# Editing a minibinder against the PCI domain of 26S proteasome non-ATPase regulatory subunit 6

The target was the PCI domain of human 26S proteasome non-ATPase regulatory subunit 6.

Target sequence: DFKQAAELFLDTVSTFTSYELMDYKTFVTYTVYVSMIALERPDLREKVIKGAEILEVLHSLPAVRQYLFSLYECRYSVFFQSLAVVEQEMKKDWLFAPHYRYYVREMRIHAYSQLLESYRSLTLGYMAEAFGVGVEFIDQELSRFIAAGRLHCKIDKVNEIVETNRPDS

Starting binder sequence: PPDSELSEPERRARLRRKWLAERARLKAQLEGELAALGGLSDEERRNDQKVIDAQLALQMAFRDAVT

Structure prediction before any mutation:
């Protein structure tokens, strides 16, 4: 349960004294990573974005800061660039290395879902530009996640349009 | 018996037992490493346990997600 894990990390950040077990910057990095996969936007805002102790540490961790804020601020091209950096760091991290592919996949789905919540329809070209990737890549990614039941939208391949079934209002 | 021959409640029960056994093994390993540190104050020990519990919760969340 990622939410339970995030709560434990967040509870511990404010009282952290375990410097012989783990560097504090590393612990805060893990807290951000886990919170981003676990928490909905309101909780992410209240517990991480507004977390004074976390923000103070993030000043010395610009890559982690950009990863967090790019998703929260809906800057998806920057978010994908940041996620690629996170992926490389996770490959080197004994805790995340066995699971980095799952983590990265879930975060891509999260970002796609967040964008799609704002539109009833949008072109594949617009979406590709928003994420800073090629149209064929977005087409393949969305198709895969739709087939897996992870995204609830439709692709009109002839017109290259993604239809989200969001209400008009 | 193989998972394909189990009812849904039986499959859930088998998975739960497997998960609990794995959790117990990881918990014992981490607590053993903490005990080996020695010489800690009560406050330091409580904080170390909180860090270990967070790591365990994350590891188990990943294992649940990929099964």
């Amino acid at each position: 349960d990622f939410k339970q894990a995030a709560e434990l990390f967040l509870d511990t950040v404010s009282t952290f004294t375990s410097y012989e077990l783990m560097d504090y910057k590393t612990f805060v990095t893990y807290t951000v990573y886990v919170s981003m996969i676990a928490l909905e936007r309101p909780d992410l805002r209240e517990k991480v974005i507004k977390g004074a102790e976390i923000l103070e540490v993030l000043h010395s961790l610009p890559a982690v800061r950009q990863y967090l804020f790019s998703l929260y601020e809906c800057r998806y091209s920057v978010f994908f660039q940041s996620l690629a950096v996170v992926e490389q760091e996770m490959k080197k991290d004994w805790l995340f290395a066995p699971h980095y592919r799952y983590y990265v996949r879930e975060m891509r789905i999260h970002a796609y879902s967040q964008l799609l919540e704002s539109y009833r329809s949008l072109t594949l070209g617009y979406m590709a530009e928003a994420f800073g990737v090629g149209v064929e890549f977005i087409d393949q990614e969305l198709s895969r996640f739709i087939a897996a039941g992870r995204l609830h939208c439709k692709i009109d391949k002839v017109n290259e349009i993604v239809e989200t079934n969001r209400p008009d209002s | 018996p193989p998972d394909s021959e189990l009812s849904e409640p039986e499959r859930r029960a088998r998975l739960r037992r497997k998960w609990l056994a794995e959790r117990a093994r990881l918990k014992a390993q981490l607590e053993g490493e903490l005990a080996a540190l020695g010489g800690l104050s009560d406050e330091e020990r409580r904080n170390d346990q909180k860090v270990i519990d967070a790591q365990l919760a994350l590891q188990m969340a990943f294992r649940d997600a990929v099964t």

All structures and outcomes here were computed rather than measured, and real binding may differ.

## Candidate 1: A61V

After A61V, the binder was predicted to bind more loosely than the starting design. A61, on the binder's second helix, had rested against target D1 and F2. Valine could not be placed reliably, so its contacts were unknown, although its branched side chain generally suits a helix less well than alanine does. The starting design remained the running best.

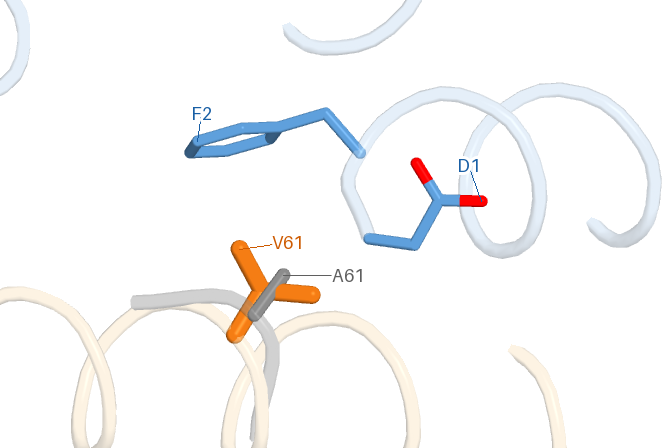
A61V beside target D1 and F2, with the old side chain in gray, the new one in orange and target residues in blue. Only one of the repeated predictions is pictured each time, with dashes for its possible hydrogen bonds; the discussion ignores those that don't recur across predictions.

## Candidate 2: A61R and F62I

Under A61R and F62I, the computed affinity moved downward. R61 still lay against target F2 and hydrogen-bonded to the backbone of D1. Next to it, binder F62 had sat among the rings of target F2, F96, H99, Y102 and Y103; isoleucine reached L95 but lost both tyrosines. Binder K50 also lost its salt bridge to target D11. Poorer filling of the aromatic pocket was a plausible cause, but the edits were not separated. Neither was kept.

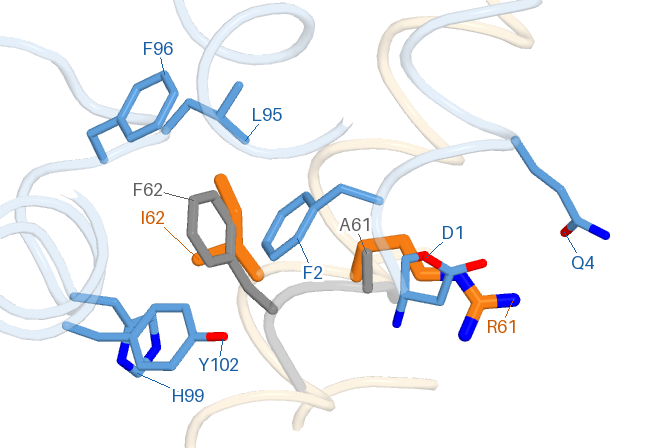
F62I and A61R with target D1, F2, L95, F96, H99 and Y102.

## Candidate 3: K50N

Applied to the running best, K50N disfavored binding in the prediction. From the second helix, lysine had formed a salt bridge with target D11, touched T12 and hydrogen-bonded to T15. Asparagine retained only the T12 contact, probably because it lacks both the reach and the positive charge of lysine. K50 stayed.

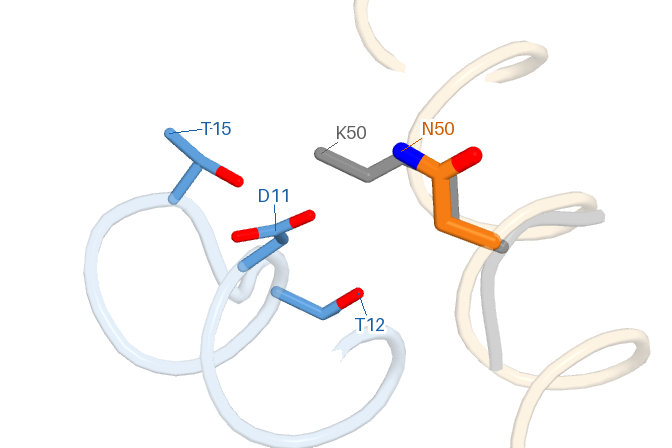
K50N with target D11, T12 and T15.

## Candidate 4: V51S and A61Y

The variant with V51S and A61Y, modelled with the target, seemed a far weaker binder. On the second helix, V51 had covered hydrophobic target residues F16, L21 and F27, while A61 had met D1 and F2. Neither replacement had a dependable position. Small, polar serine may have left the hydrophobic patch poorly covered, and tyrosine may have been too bulky for the alanine site. Both edits were dropped.

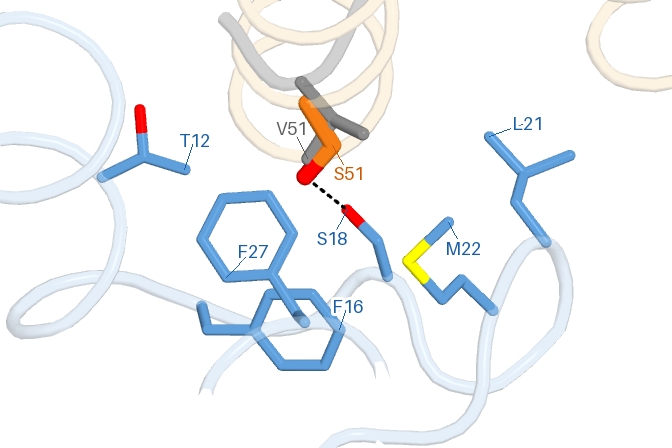
V51S with target F16, L21, M22 and F27.

## Candidate 5: N47T and V66F

With N47T and V66F introduced, binding was predicted to weaken. Early in the second helix, N47 had hydrogen-bonded to the backbone of target T15, T17 and S18, a role suited to an amide that both donates and accepts hydrogen bonds. At the far end, binder V66 had touched target Y102. Both new side chains were placed uncertainly, so disruption of the asparagine network was only a possible explanation. Neither edit went forward.

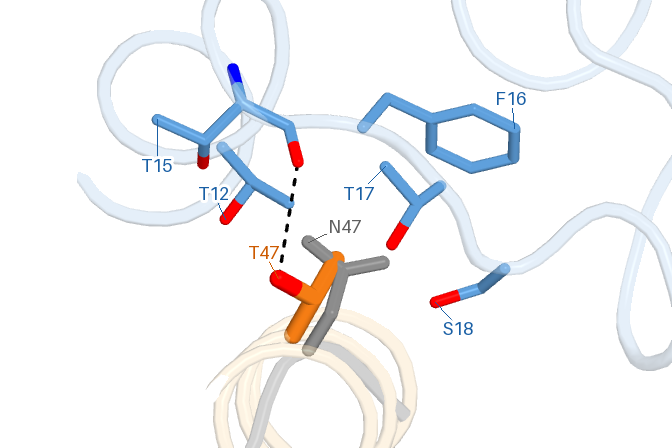
N47T with target T15, F16, T17 and S18.

## Candidate 6: K50H

Given K50H, the variant was expected to fall short of the running best in binding. The model left the histidine's position unresolved. Shorter than lysine and mostly uncharged at neutral pH, it may have been unable to replace the links to target D11 and T15. Lysine was retained.

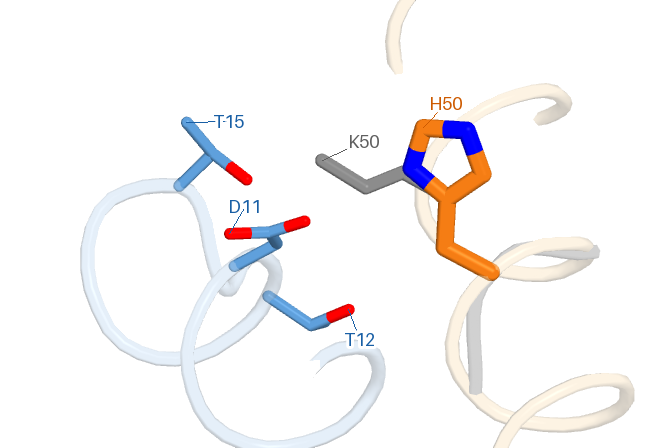
K50H with target D11, T12 and T15.

## Candidate 7: V66E

After V66E, the binder was predicted to bind more tightly. Valine had touched only target Y102. Glutamate preserved that contact while also lying against target H99 and hydrogen-bonding to it, and binder A65 gained contact with target F2. The longer side chain probably helped by offering a carbon stem to the rings and a polar tip to the histidine. This variant became the running best.

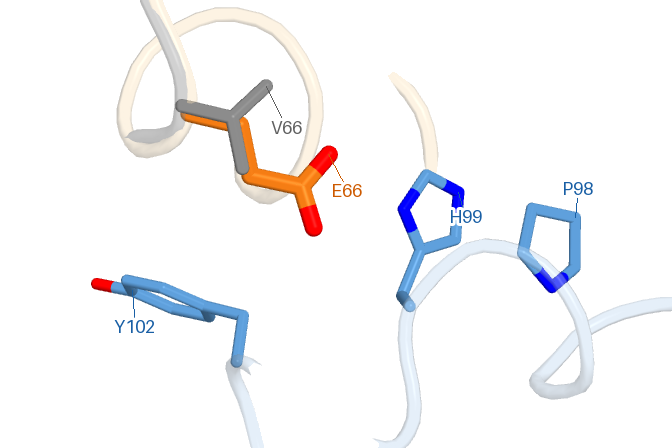
V66E with target P98, H99 and Y102.

## Candidate 8: V51H

Under V51H, the predicted affinity fell. Histidine touched target T12 and F27 but gave up valine's contacts with F16 and L21. Nearby, hydrogen bonds from binder N47 to target T17 and from binder D48 to target S18 disappeared. A larger, polar ring apparently fitted the hydrophobic patch poorly and disturbed its neighbors. V51 stayed.

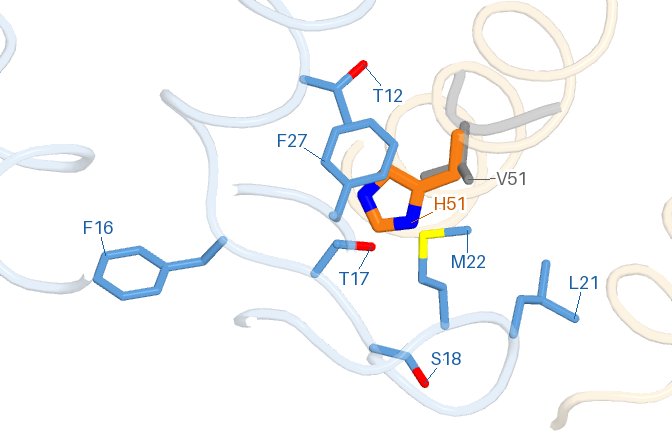
V51H with target T12, F16, T17, S18, L21 and F27.

## Candidate 9: E44Y and K50H

Applied to the running best, E44Y and K50H were together roughly neutral for predicted binding. E44, early in the second helix, had only grazed target T17, and tyrosine found no lasting partner. H50 lost the salt bridge to target D11 and merely brushed T12.

Elsewhere, binder L30 and E33 gained contact with target W94, which may have offset the losses. K50H alone had fared worse, but both E44Y and the presence of E66 distinguished this candidate, so neither could be credited. The running best was unchanged.

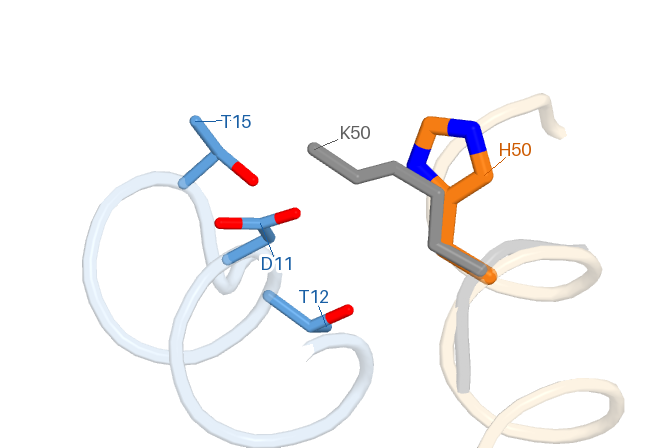
K50H beside target D11, T12 and T15.

## Candidate 10: L26H and D48G

Modelled in complex with the target, the variant with L26H and D48G seemed a far stronger binder. On the first helix, L26 had lacked a steady partner, whereas histidine lay against target W94. On the second, glycine kept the backbone hydrogen bond to target S18 while shedding aspartate's side-chain bond to S18 and its contact with L21. Binder L37 also reached target E20, and binder R63 reached target H99, although binder K50 lost its bond to target T15.

Ring packing against tryptophan may have helped, as may removing a negative charge near target E20 and L21. Their shares could not be separated, and both edits entered the running best.

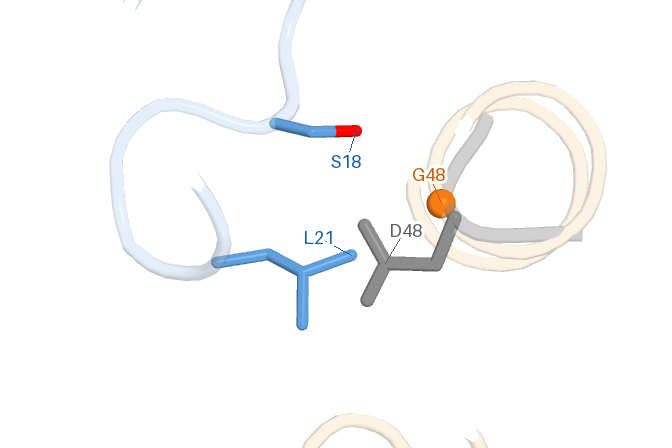
D48G with target S18 and L21.

## Candidate 11: L30M

With L30M introduced, binding was expected to stay about the same. This first-helix leucine had skimmed target L21 and W94, and flexible methionine settled more fully against W94. Exchanging one hydrophobic side chain for another apparently added little, and the edit was not kept.

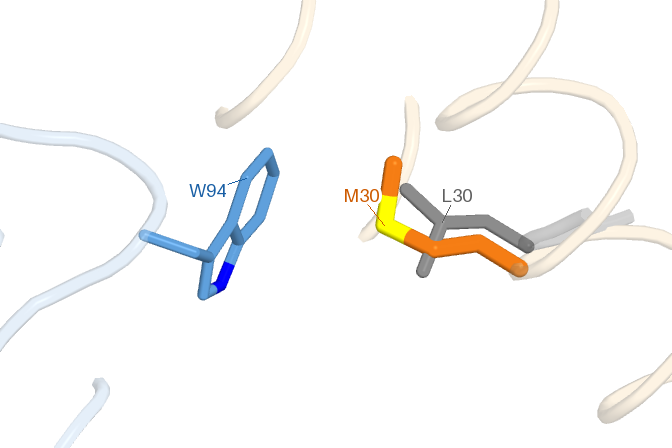
L30M with target W94.

## Candidate 12: R63I

Given R63I, the variant was expected to surpass the running best in binding. On the second helix, arginine had lain against target H99, which isoleucine scarcely reached. The new contacts arose elsewhere: binder W19 met target P98 and H99, and binder Q55 met target Y30. Removing the long, charged side chain may have let the first-helix tryptophan approach the target. R63I joined V66E, L26H and D48G in the running best.

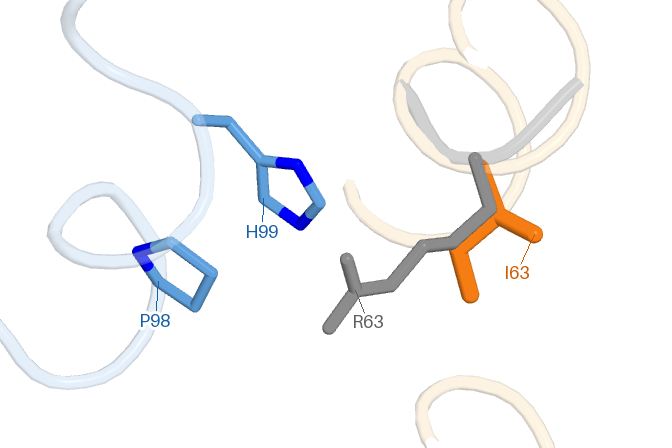
R63I with target P98 and H99.

## Candidate 13: A54V

After A54V, the binder was predicted to bind much as before. Midway along the second helix, alanine and valine touched the same target residues, L8, F9 and F27. This hydrophobic site seemed to tolerate two extra methyl groups without offering them new partners. Alanine stayed.

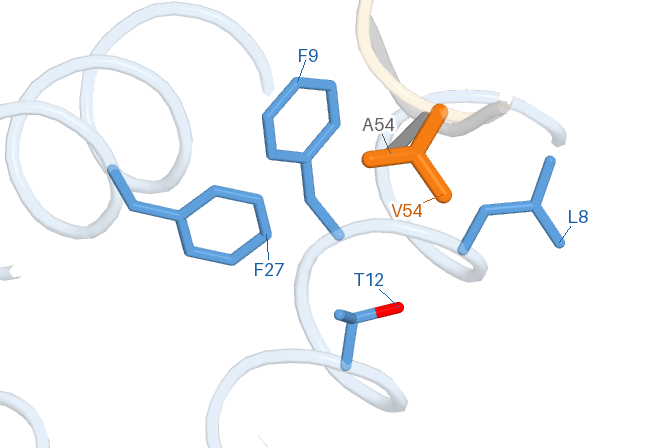
A54V with target L8, F9, T12 and F27.

## Candidate 14: Q55Y

Under Q55Y, the computed affinity hardly moved. This second-helix glutamine had contacted target M22, Y30 and L95, and tyrosine retained the latter two. Binder H26 gained a hydrogen bond to target W94, while binder A54 lost target F27. Gains and losses may have cancelled, and the edit was set aside.

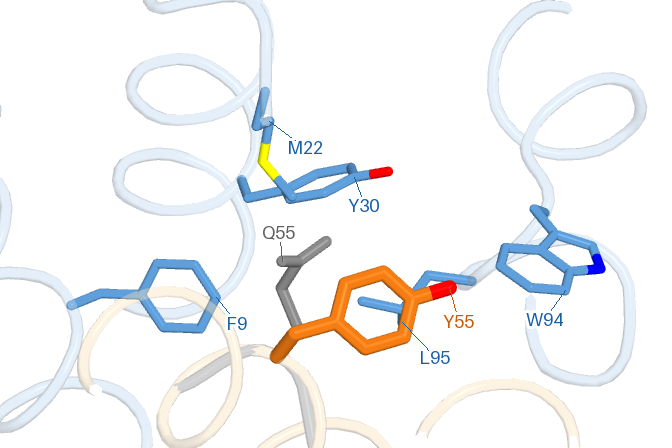
Q55Y with target M22, Y30, W94 and L95.

## Candidate 15: V51I and A54W

Applied to the running best, V51I and A54W disfavored modelled binding. Tryptophan added target M22 and Y30 to alanine's partners. Isoleucine kept target F16 and M22 and gained S18, but lost L21 and F27. Binder N47 also lost its hydrogen bonds to the backbone of target T15 and T17. The combined bulk may have shifted the helix against that loop, costing more than the extra packing returned. Neither edit was kept.

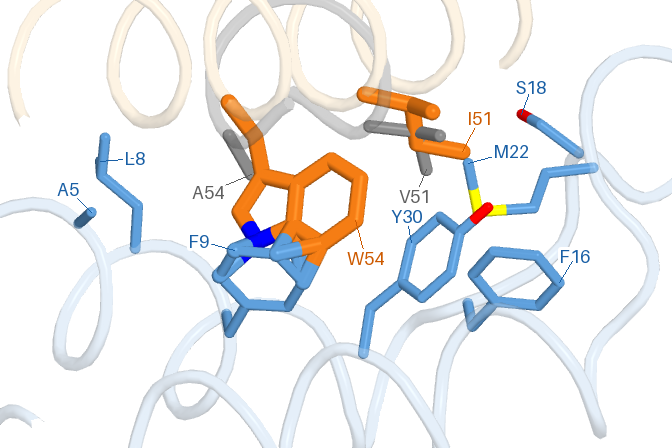
A54W and V51I with target L8, F9, F16, S18, M22 and Y30.

## Candidate 16: G48I and V51F

The variant with G48I and V51F seemed a weaker binder in the modelled complex. I48 had no lasting target contact, losing glycine's backbone bond to target S18. F51 retained target F16 and F27 but lost L21 and M22, and binder N47 lost its bond to the backbone of target T17. Crowding beside the loop was again plausible, from either edit or both. The running best stood.

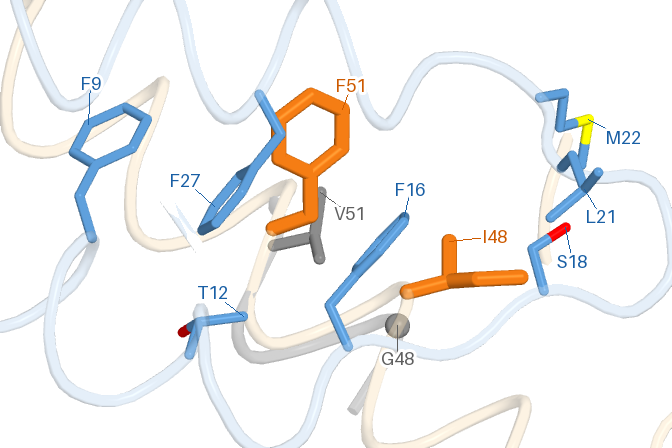
V51F and G48I with target F16, S18, L21, M22 and F27.

## Candidate 17: W19Y and G48S

With W19Y and G48S introduced, predicted binding stayed about the same. On the first helix, tyrosine still touched target H99 and exchanged tryptophan's packing against P98 for a hydrogen bond to its backbone. Serine kept the backbone bond to target S18 and added one through its hydroxyl. However, binder N47 lost contacts with target F16 and T17, perhaps offsetting the new bonds. Neither edit went forward.

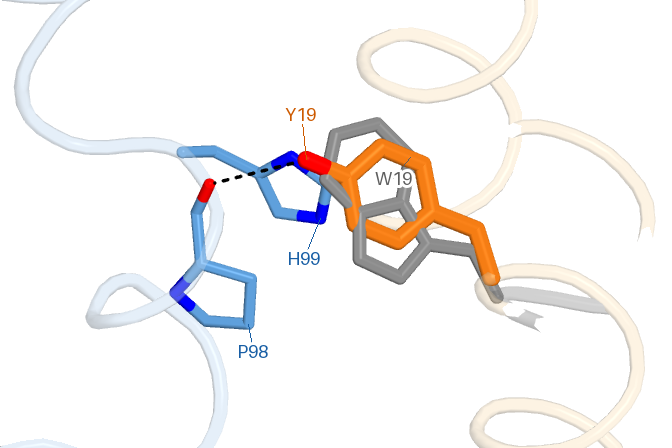
W19Y with target P98 and H99.

## Candidate 18: W19H

Given W19H, the variant was expected to roughly equal the running best in binding. The smaller ring retained contact with target H99 but no longer covered P98, suggesting that packing on the proline was dispensable. W19 stayed.

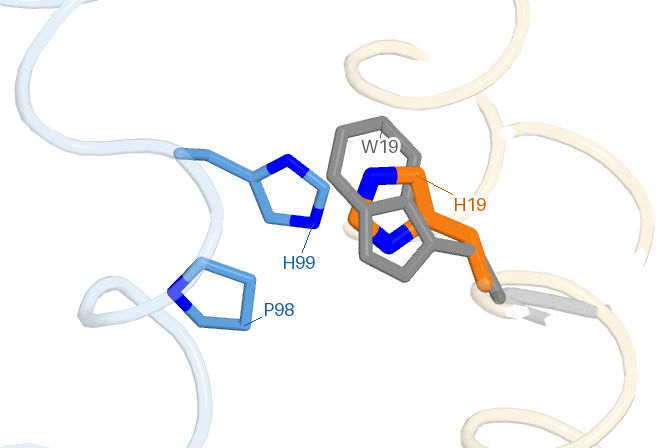
W19H with target P98 and H99.

## Candidate 19: L58M

After L58M, the binder was predicted to bind about as before. From the second helix, leucine had nestled among target F2, F9, V34, L95 and F96. Methionine exchanged F2 for Y30 and kept the rest, probably because it is similarly sized and hydrophobic. The edit was not carried forward.

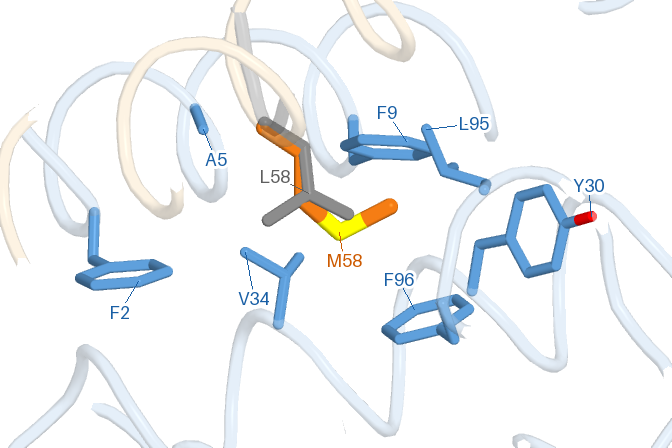
L58M with target F2, F9, Y30, V34, L95 and F96.

## The overall best design

Candidate 12, carrying L26H, D48G, R63I and V66E, was the overall best. It was predicted to bind far better than the starting design, and its interface was modelled with confidence.

Final binder sequence: PPDSELSEPERRARLRRKWLAERARHKAQLEGELAALGGLSDEERRNGQKVIDAQLALQMAFIDAET

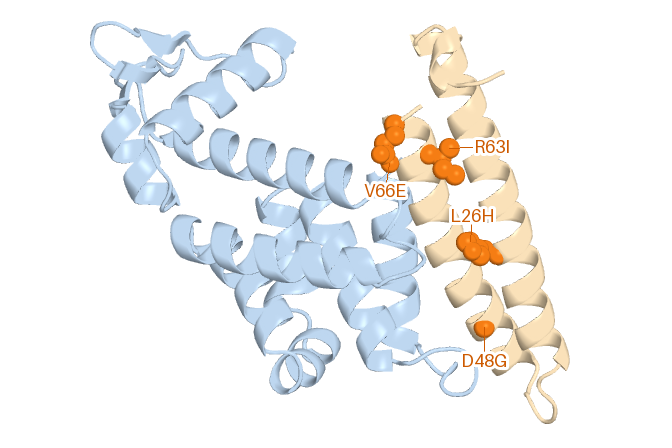
The whole final complex, with the target in pale blue, the binder in pale orange and side chains that differ from the start as orange spheres.

## What the predictions favored against this target

The predictions favored a second helix presenting a closely fitted hydrophobic face. Binder V51 covered target F16, L21, M22 and F27, and every candidate replacing it fared worse, although only histidine was tested alone. Position 54 accepted alanine or valine, and position 58 leucine or methionine. Binder A61 lay beside target F2, with no larger replacement favored, while binder F62 occupied the aromatic pocket.

Polar contacts flanked that face. At one end, the favored arrangement had binder N47 bonding to the target backbone at T15, T17 and S18, a small residue at 48, and binder K50 pairing with target D11. At the other, glutamate at 66 was preferred to valine beside target H99 and Y102, and isoleucine was preferred to arginine at 63. The first helix supplied rings: H26 against target W94, and tryptophan or a smaller aromatic residue at 19 against target H99.

The predictions argued against polar residues at 51, larger residues at 61, combinations adding bulk at 48, 51 and 54, and replacing K50 on its own with a shorter, neutral residue. Extra contacts alone did not ensure better predicted binding, particularly when binder N47 lost part of its hold on the target backbone.